Side-chain swaps in a minibinder against a flavodoxin-like domain-containing protein

The target is a flavodoxin-like domain-containing protein from Rhodococcus.

Target sequence: MKTLVTAASRHGSTSEIADFLAKSLRESGMDADRRHPDDVLELTEYDTIVLGSAIYMGHWMKDAEEFTKRFSDALRLRQVWLFSSGPIGSGESTTGVPSDIATLMEKTGAVEHKSFAGKLDREGLGFGERVAVRVVHAPEGDFRDWASVRSWAESILGTARTTRHFESEETS

Starting binder sequence: MTEEERREALFKKRKKEFWPIIRKEVKKLGLELTAELAMELYGIFVSIFNSYMAYEKRKRERQ

Backbone model:
């Protein structure tokens, strides 16, 4: 049972969420690889895929979108978990969900998509983002909800353990 | 006044501030504010506004 944790990031915030997820899974005894989408050549060794991306202008990063196109059939054969991150808030807001989420879920056969709050750091912002931050009066800061990320990792682990138990019973 | 009514009022206020600032900043760059560019920049504004409001709500609920 091996898990791939892969994520595309614009400013590093989403990559750090992926690192945290991989670390959490490993600490619970799961065999987890942490890789960038462009560094993945095949999915053959993985039973579970955790795929994430920063959201920019309502869409996943190009690298993550290309990953889903490249591996669509292989992803559908595996247990897939999706997440999004960036300045877009977690869970409650439609802006925390890519505009094509239904297509992404269909292409990958994902169990779930989860949104996480991101990091607001002016040095990593483009022109429109800088103006928007000023207008909104949002302070710079790290808005990530690590408790929420940990809770989600626990959900992934719980599902993986249930699948392993079920498969053992069927072979006995 | 409900929380949703407060949020909507604040959004309208920030939206009124947003457009003059964006027009000025786009002009400084020597760019034309086309409908496509305006929609793109508005999407960024909405996203950041919603992210910040969601963060503030979570922070209040954890107290």
């Amino acid at each position: 049972m091996k898990t791939l944790v892969t994520a595309a990031s614009r400013h590093g915030s989403t990559s750090e969420i992926a690192d945290f997820l991989a670390k959490s899974l490993r600490e619970s005894g799961m065999d987890a690889d942490r890789r960038h989408p462009d560094d993945v050549l095949e999915l053959t060794e993985y039973d579970t895929i955790v795929l994430g991306s920063a959201i920019y202008m309502g869409h996943w990063m190009k690298d993550a979108e290309e990953f889903t196109k490249r591996f669509s059939d292989a992803l559908r054969l595996r247990q897939v978990w999706l997440f999004s991150s960036g300045p877009i808030g977690s869970g409650e807001s439609t802006t925390g969900v890519p505009s094509d989420i239904a297509t992404l879920m269909e292409k990958t056969g994902a169990v779930e998509h989860k949104s996480f709050a991101g990091k607001l750091d002016r040095e990593g912002l483009g022109f429109g983002e800088r103006v928007a931050v000023r207008v909104v009066h949002a302070p710079e800061g790290d808005f990530r909800d690590w408790a929420s990320v940990r809770s989600w990792a626990e959900s992934i682990l719980g599902t993986a353990r249930t699948t392993r138990h079920f498969e053992s019973e069927e072979t006995s | 006044m409900t929380e949703e009514e407060r949020r909507e009022a604040l959004f309208k206020k920030r939206k009124k501030e947003f457009w003059p600032i964006i027009r000025k900043e786009v002009k400084k760059l020597g760019l034309e504010l086309t409908a496509e560019l305006a929609m793109e920049l508005y999407g960024i504004f909405v996203s950041i506004f919603n992210s910040y409001m969601a963060y503030e709500k979570r922070k209040r609920e954890r107290q």

All structures and binding changes here are computed predictions, not laboratory measurements.

True or false: leucine in place of the binder's Phe18 is predicted to outperform the starting design. False, the two roughly tie. Both side chains rest against target Val135 from the first helix, although binder Ile22 and Asn50 lose their target contacts in the variant. A smaller hydrophobic group seems tolerable here without adding anything. The starting sequence remains the working design, on which the next step builds.

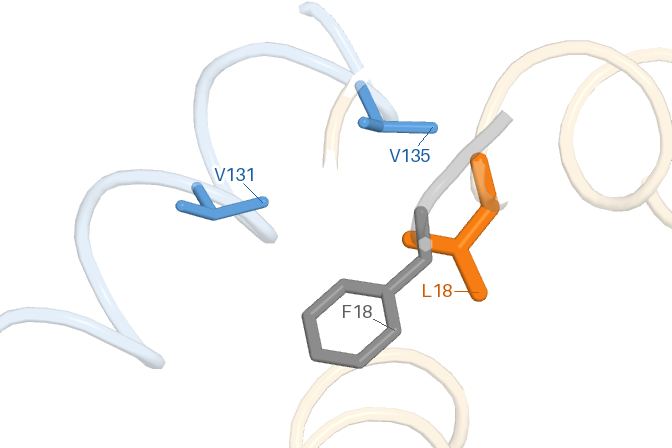
Leucine in place of Phe18 near target Val131 and Val135, with the old side chain gray, the new one orange and target residues blue. Dashes in these pictures mark polar contacts in a single prediction; the text counts only contacts that most of the models share.

Are phenylalanine in place of Ile22, tryptophan in place of Glu25, valine in place of Leu29 and methionine in place of Ile48 together expected to enhance or reduce the binder's affinity? They are expected to reduce it. The first three original residues gather around target Phe127, with Glu25 also forming a salt bridge to target Arg134. On the second helix, Ile48 lies against target Pro87, Glu129, Ala132, Val133 and Val136. The variant cannot be placed reliably on the target, and no single swap can be blamed.

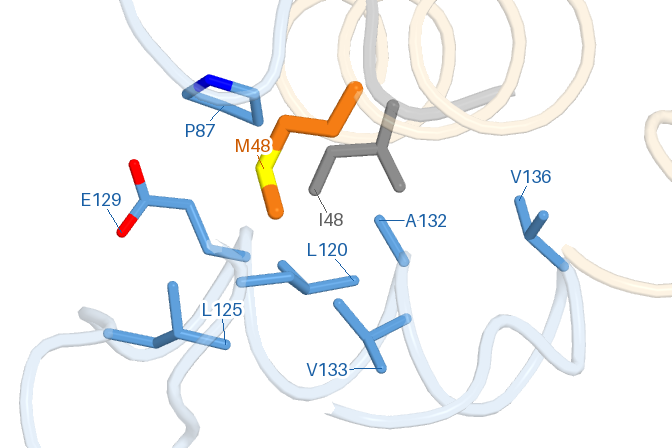
Methionine in place of Ile48, overlaid on the earlier pose near target Pro87, Glu129, Ala132 and Val133.

How does glutamine in place of the binder's Asn50 affect affinity? It has no discernible predicted effect. The second-helix asparagine leans on target Thr95, whereas the longer amide only grazes target Thr94, suggesting that the original contact contributes little.

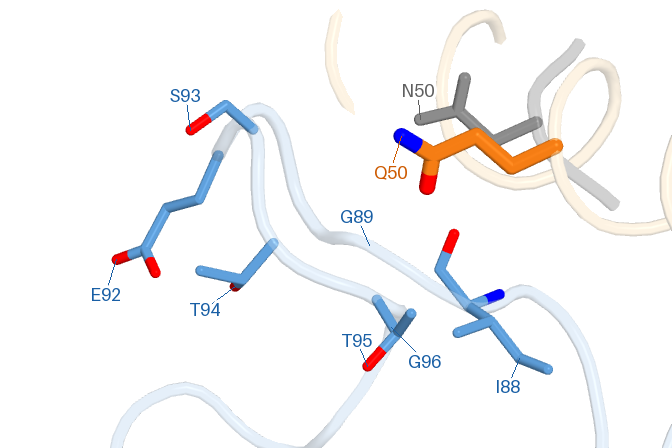
Glutamine in place of Asn50 beside target Thr94 and Thr95.

True or false: a binder with threonine in place of Ser47 is predicted to beat the working design. False, they come out about level. This second-helix serine only brushes target Pro87, Ile88 and Thr95, and threonine, with its extra methyl group, finds no lasting contact.

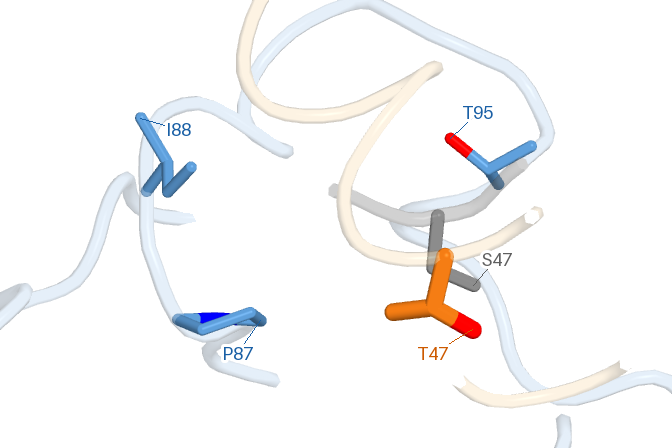
Threonine in place of Ser47 near target Pro87, Ile88 and Thr95.

Is tyrosine in place of the binder's Arg14 expected to raise or lower affinity? It is expected to do neither. From the first helix, arginine hydrogen-bonds to target His137 and the backbone of Val135. Tyrosine gives up those bonds and lies against target Val135, Val136 and His137, while binder Phe45 loses touch with both valines and binder Phe18 reaches target Val131. The gains and losses may cancel.

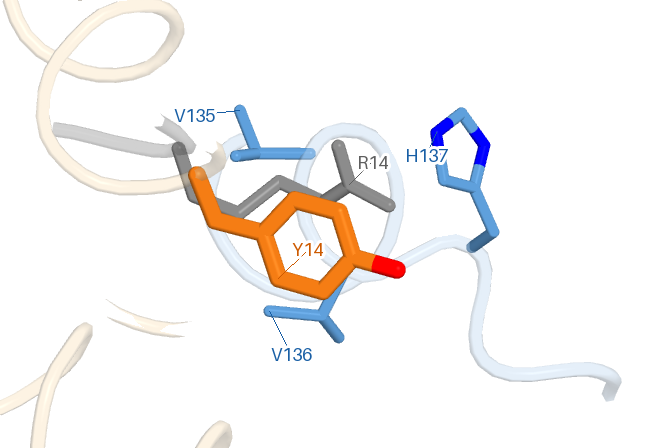
Tyrosine in place of Arg14 beside target Val135, Val136 and His137.

What does arginine in place of the binder's Lys57 do to affinity? Predicted affinity stays about the same. The swap preserves a positive charge late in the second helix, where neither side chain consistently meets the target.

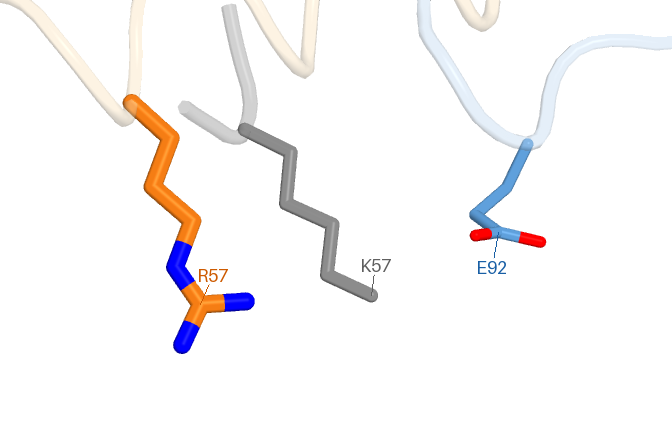
Arginine in place of Lys57, shown with target Glu92.

True or false: serine in place of the binder's Tyr55 is predicted to improve on the working design. False, it underperforms. The tyrosine sits on the second helix against target Phe143, and the serine variant has no dependable bound structure. Serine is probably too short to replace that contact between aromatic side chains.

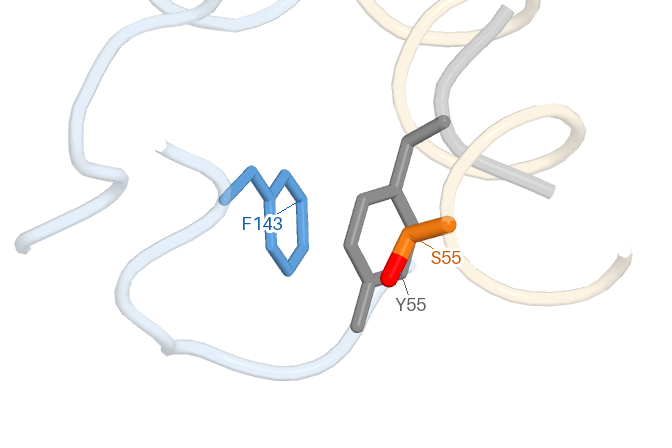
Serine in place of Tyr55, shown with target Phe143.

Should isoleucine in place of the binder's Arg62 strengthen or weaken binding? Neither is expected. This position near the chain's end has no stable contact with the target before or after, which may be why trading a charge for a hydrophobic group matters so little.

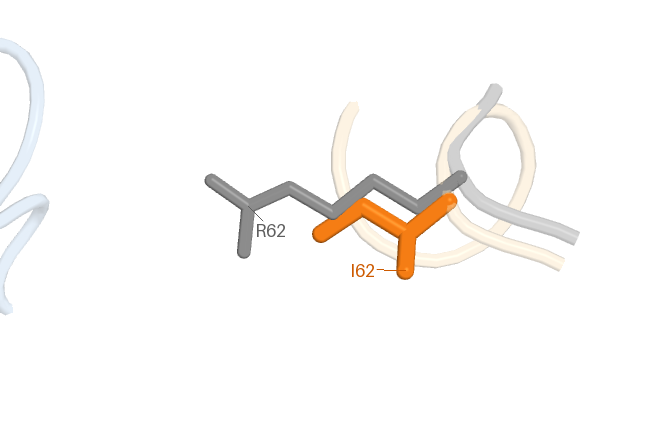
Isoleucine in place of Arg62, with the old binder overlaid on the new pose and no target residue close enough to draw.

What happens to the binder's affinity with arginine in place of Glu17, leucine in place of Ile21, proline in place of Glu40 and lysine in place of Arg62? Predicted affinity decreases. Beforehand, Glu17 skims target Val135 and His137, Ile21 meets that same valine, Glu40 lies against target Met57, and Arg62 has no regular partner. The variant's placement is uncertain. Proline lacks a backbone amide hydrogen and could disturb the second helix, but this step does not isolate it.

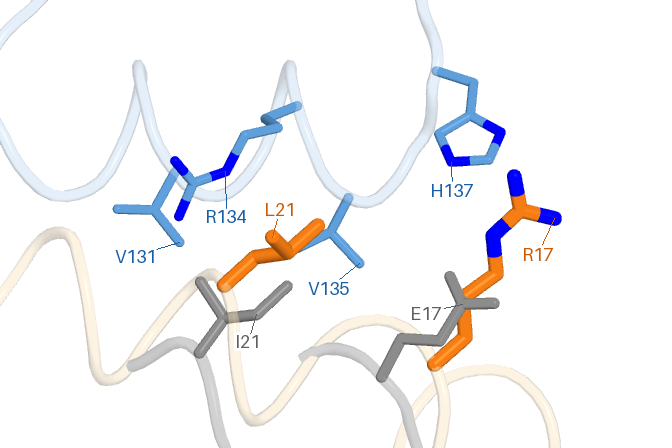
Leucine in place of Ile21 and arginine in place of Glu17, overlaid on the earlier pose near target Val131, Arg134, Val135 and His137.

True or false: a binder with leucine in place of Arg14, serine in place of Glu25, alanine in place of Leu29 and lysine in place of Arg58 is predicted to outperform the working design. False, it falls behind. The original arginines hydrogen-bond to the target backbone, Arg14 at Val135 and Arg58 at Phe143, while Glu25 and Leu29 cover target Phe127. Less coverage and fewer polar bonds could both hurt, but there is no trustworthy pose to show this.

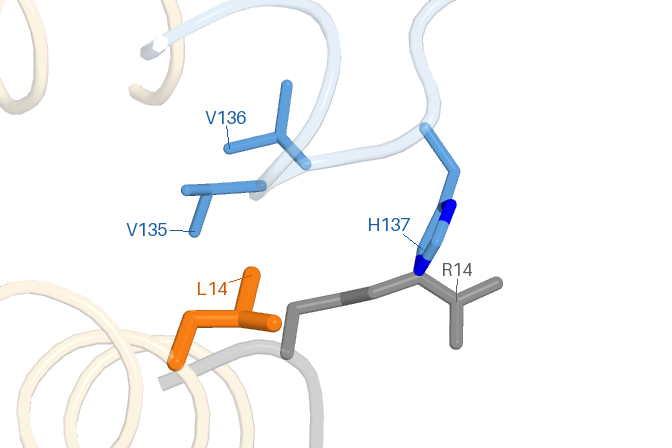
Leucine in place of Arg14 near target Val135, Val136 and His137.

Is tyrosine in place of the binder's Phe18 expected to enhance or reduce affinity? It is expected to enhance it, and the swap enters the working design. The ring still rests on target Val135, and binder Phe45 now reaches target Ala132. The added hydroxyl shows no hydrogen bond to the target in this structure, so the contacts explain the gain only partly.

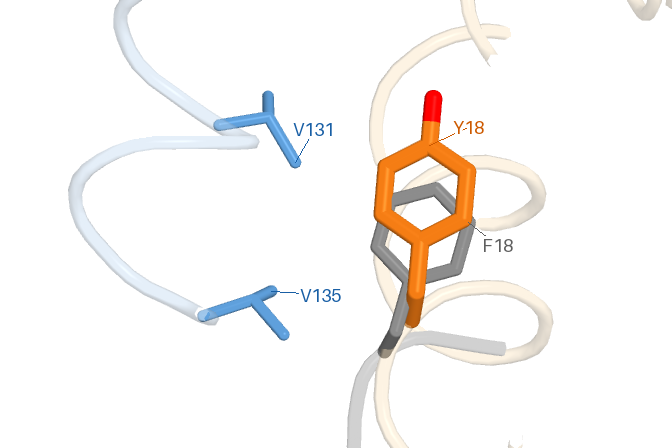
Tyrosine in place of Phe18 beside target Val131 and Val135.

How does tyrosine in place of the binder's Ile48 affect affinity? Predicted affinity increases greatly, and this swap is also kept. Like isoleucine, tyrosine touches target Ile88, Glu129, Ala132 and Val133. It exchanges target Val136 for Pro87 and adds hydrogen bonds to target Tyr56 and Glu129. The site appears to suit a ring that fills hydrophobic space while carrying a hydroxyl to polar partners. Elsewhere, binder Ser47 gains a hydrogen bond to the backbone of target Met57, while binder Arg58 loses its bonds to target Phe143 and Asp145.

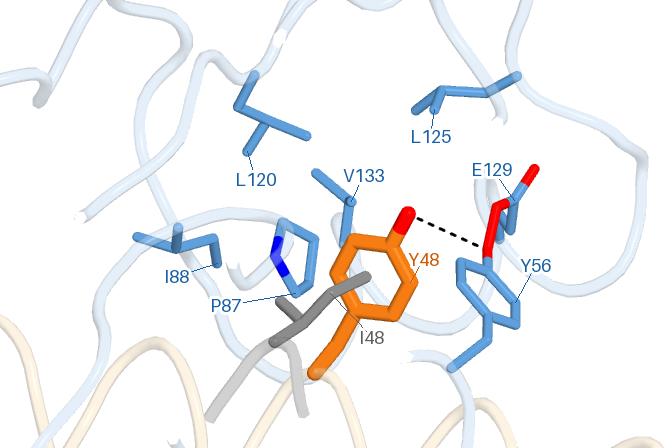
Tyrosine in place of Ile48 among target Tyr56, Pro87, Ile88, Glu129 and Val133.

True or false: asparagine in place of the binder's Tyr48 is predicted to beat the working design. False, it does far worse. No reliable pose emerges. Asparagine can form hydrogen bonds, but it is probably too short to reach target Tyr56 and Glu129 or to fill the space the ring leaves.

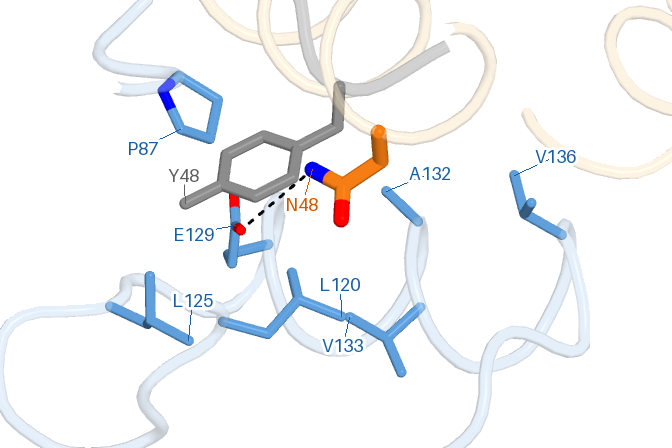
Asparagine in place of Tyr48 near target Pro87, Glu129, Ala132 and Val133.

Is lysine in place of the binder's Tyr48 expected to raise or lower affinity? It is expected to lower it sharply. Lysine might in principle pair with target Glu129, as the tyrosine hydroxyl does, yet the variant finds no convincing placement. Length and positive charge apparently cannot substitute for a broad, rigid ring.

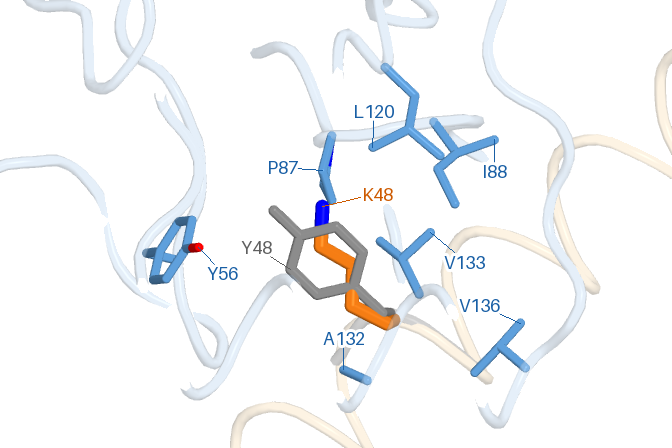
Lysine in place of Tyr48, overlaid on the earlier pose near target Tyr56, Pro87, Ala132 and Val133.

What does valine in place of the binder's Tyr52 do to affinity? Predicted affinity decreases. From the second helix, tyrosine spans target Ile88, Val136, Ala138 and Pro139, of which valine retains only Val136 and Ala138. Some first-helix contacts also shift, but the likeliest cause is the shorter reach into the target's loops.

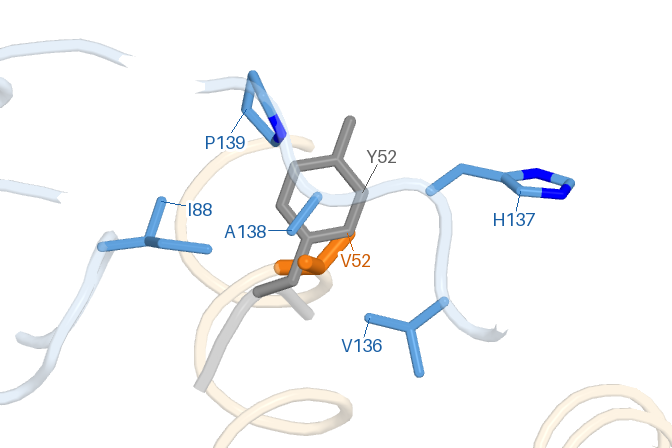
Valine in place of Tyr52 near target Ile88, Val136, Ala138 and Pro139.

True or false: a binder with glutamate in place of Ile21, lysine in place of Glu40, phenylalanine in place of Leu41 and threonine in place of Ser47 is predicted to outperform the working design. True, it does, and all four swaps are carried forward. Where Ile21 met target Val135, Glu21 touches target Val131 and forms a salt bridge to target Arg134, which binder Glu25 gives up. Lys40 settles against target Met57, which Glu40 only grazed. Phe41 keeps leucine's contact with target Phe127 and extends to Gly128.

Binder Thr47 retains serine's hydrogen bond to the backbone of target Met57, adds one to that of Gly58, and nestles against target Ile55 and Pro87. Binder Tyr18 also gains a hydrogen bond to the backbone of target Gly128. The credit belongs to the group: Thr47 alone makes no difference in the starting design, so any benefit from it presumably depends on its surroundings.

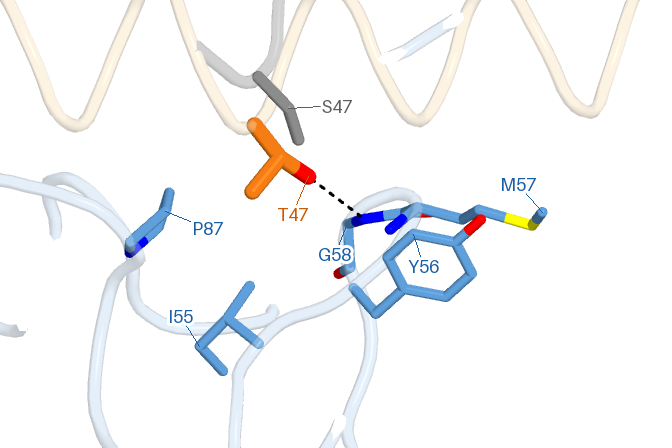
Threonine in place of Ser47 beside target Ile55, Tyr56, Met57, Gly58 and Pro87.

Should glutamate in place of the binder's Tyr18 strengthen or weaken binding? It is expected to weaken it greatly. Tyrosine bonds to the backbone of target Gly128 and covers target Val131 and Ala132, whereas glutamate touches only target Val135. Binder Glu17, Glu21 and Ile22 lose contacts too. Since leucine ties with phenylalanine earlier, the harm may come from putting a charge on a hydrophobic patch and losing the hydrogen bond, more than from removing a ring.

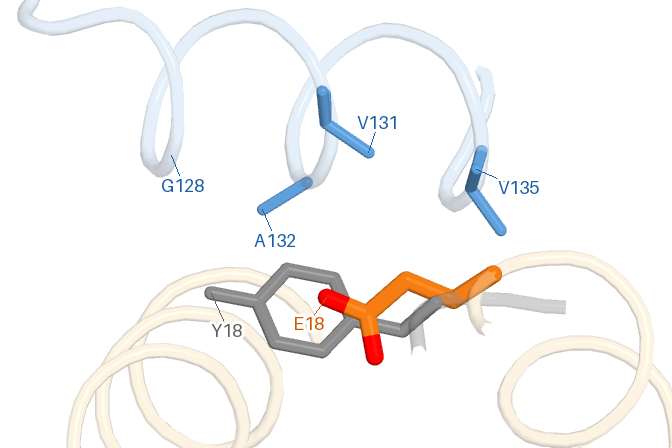
Glutamate in place of Tyr18 near target Gly128, Val131, Ala132 and Val135.

How does the binder's affinity respond to valine in place of Arg7, serine in place of Gly43, glycine in place of Asn50 and isoleucine in place of Ala54? Predicted affinity falls steeply. In the working design, Arg7 has no regular target partner, Gly43 brushes target Met57 and Gly58, Asn50 meets target Thr95, and Ala54 fits against target Gly89, Ser90 and Thr95. Larger residues at 43 and 54 might crowd these loops, and glycine might loosen the helix. With combined swaps and an unresolved pose, these remain guesses.

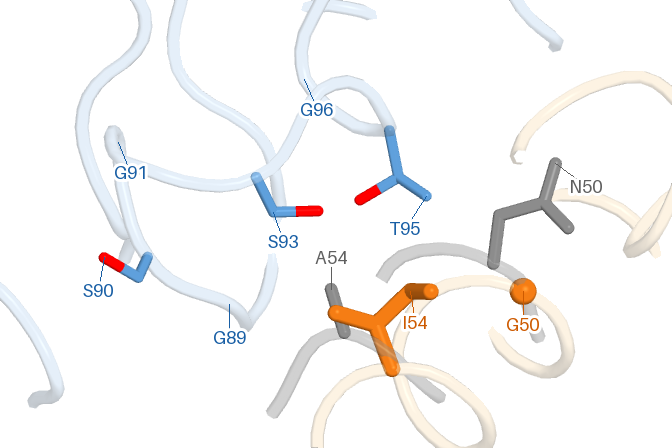
Isoleucine in place of Ala54 and glycine in place of Asn50 near target Gly89, Ser90 and Thr95.

True or false: valine in place of the binder's Tyr52, now alongside Glu21, Lys40, Phe41 and Thr47, is predicted to beat the working design. False, it underperforms again. Tyrosine here lies along target Val136, His137, Ala138 and Pro139, and valine misses the histidine and proline. A loss in both backgrounds supports the idea that this position needs reach.

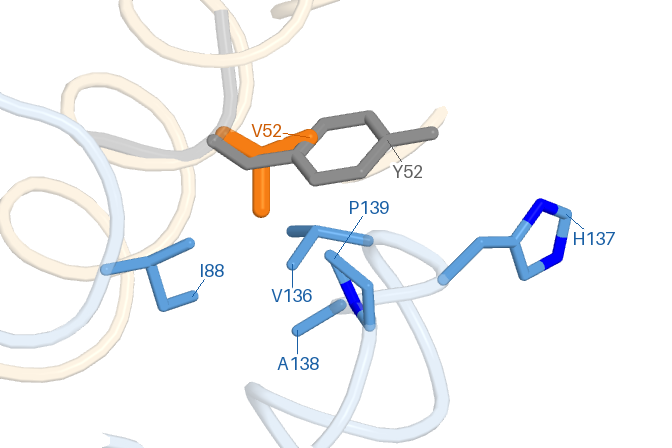
Valine in place of Tyr52 beside target Val136, His137, Ala138 and Pro139.

The best design overall carries Tyr18, Glu21, Lys40, Phe41, Thr47 and Tyr48. It is predicted to bind far better than the start, and its interface is modelled with confidence.

Final binder sequence: MTEEERREALFKKRKKEYWPEIRKEVKKLGLELTAELAMKFYGIFVTYFNSYMAYEKRKRERQ

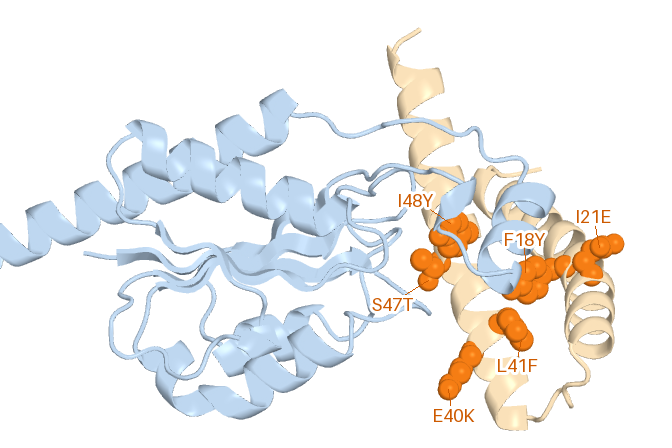
The whole final complex, with the target pale blue, the binder pale orange and side chains that differ from the start as orange spheres.

The predictions favor a binder that covers the target helix from Phe127 to Val136 with hydrophobic side chains and adds well-placed hydrogen bonds. The clearest preference is tyrosine at binder position 48, fitted against target Pro87, Ala132 and Val133 and bonded to Glu129. Tyrosine is also the best residue tried at 18, facing that helix, and at 52 and 55, where large rings reach target Pro139 and Phe143 respectively.

Favored as a group are binder Glu21 opposite target Arg134, Lys40 on target Met57, Phe41 on target Phe127, and Thr47 bonding to the target backbone at Met57 and Gly58. Binder Ile22, Val26 and Leu29 supply further hydrophobic cover for target Phe127, and binder Ser51 bonds to the target backbone at Ile88 and Gly89, though none is tested alone.

The swaps tried at binder positions 57 and 62 gain nothing. The predictions disfavor asparagine or lysine at 48, glutamate at 18, and small side chains at 52 or 55. Less certainly, because the evidence comes from combined swaps, they also argue against proline at 40, glycine at 50 and added bulk at 43 or 54.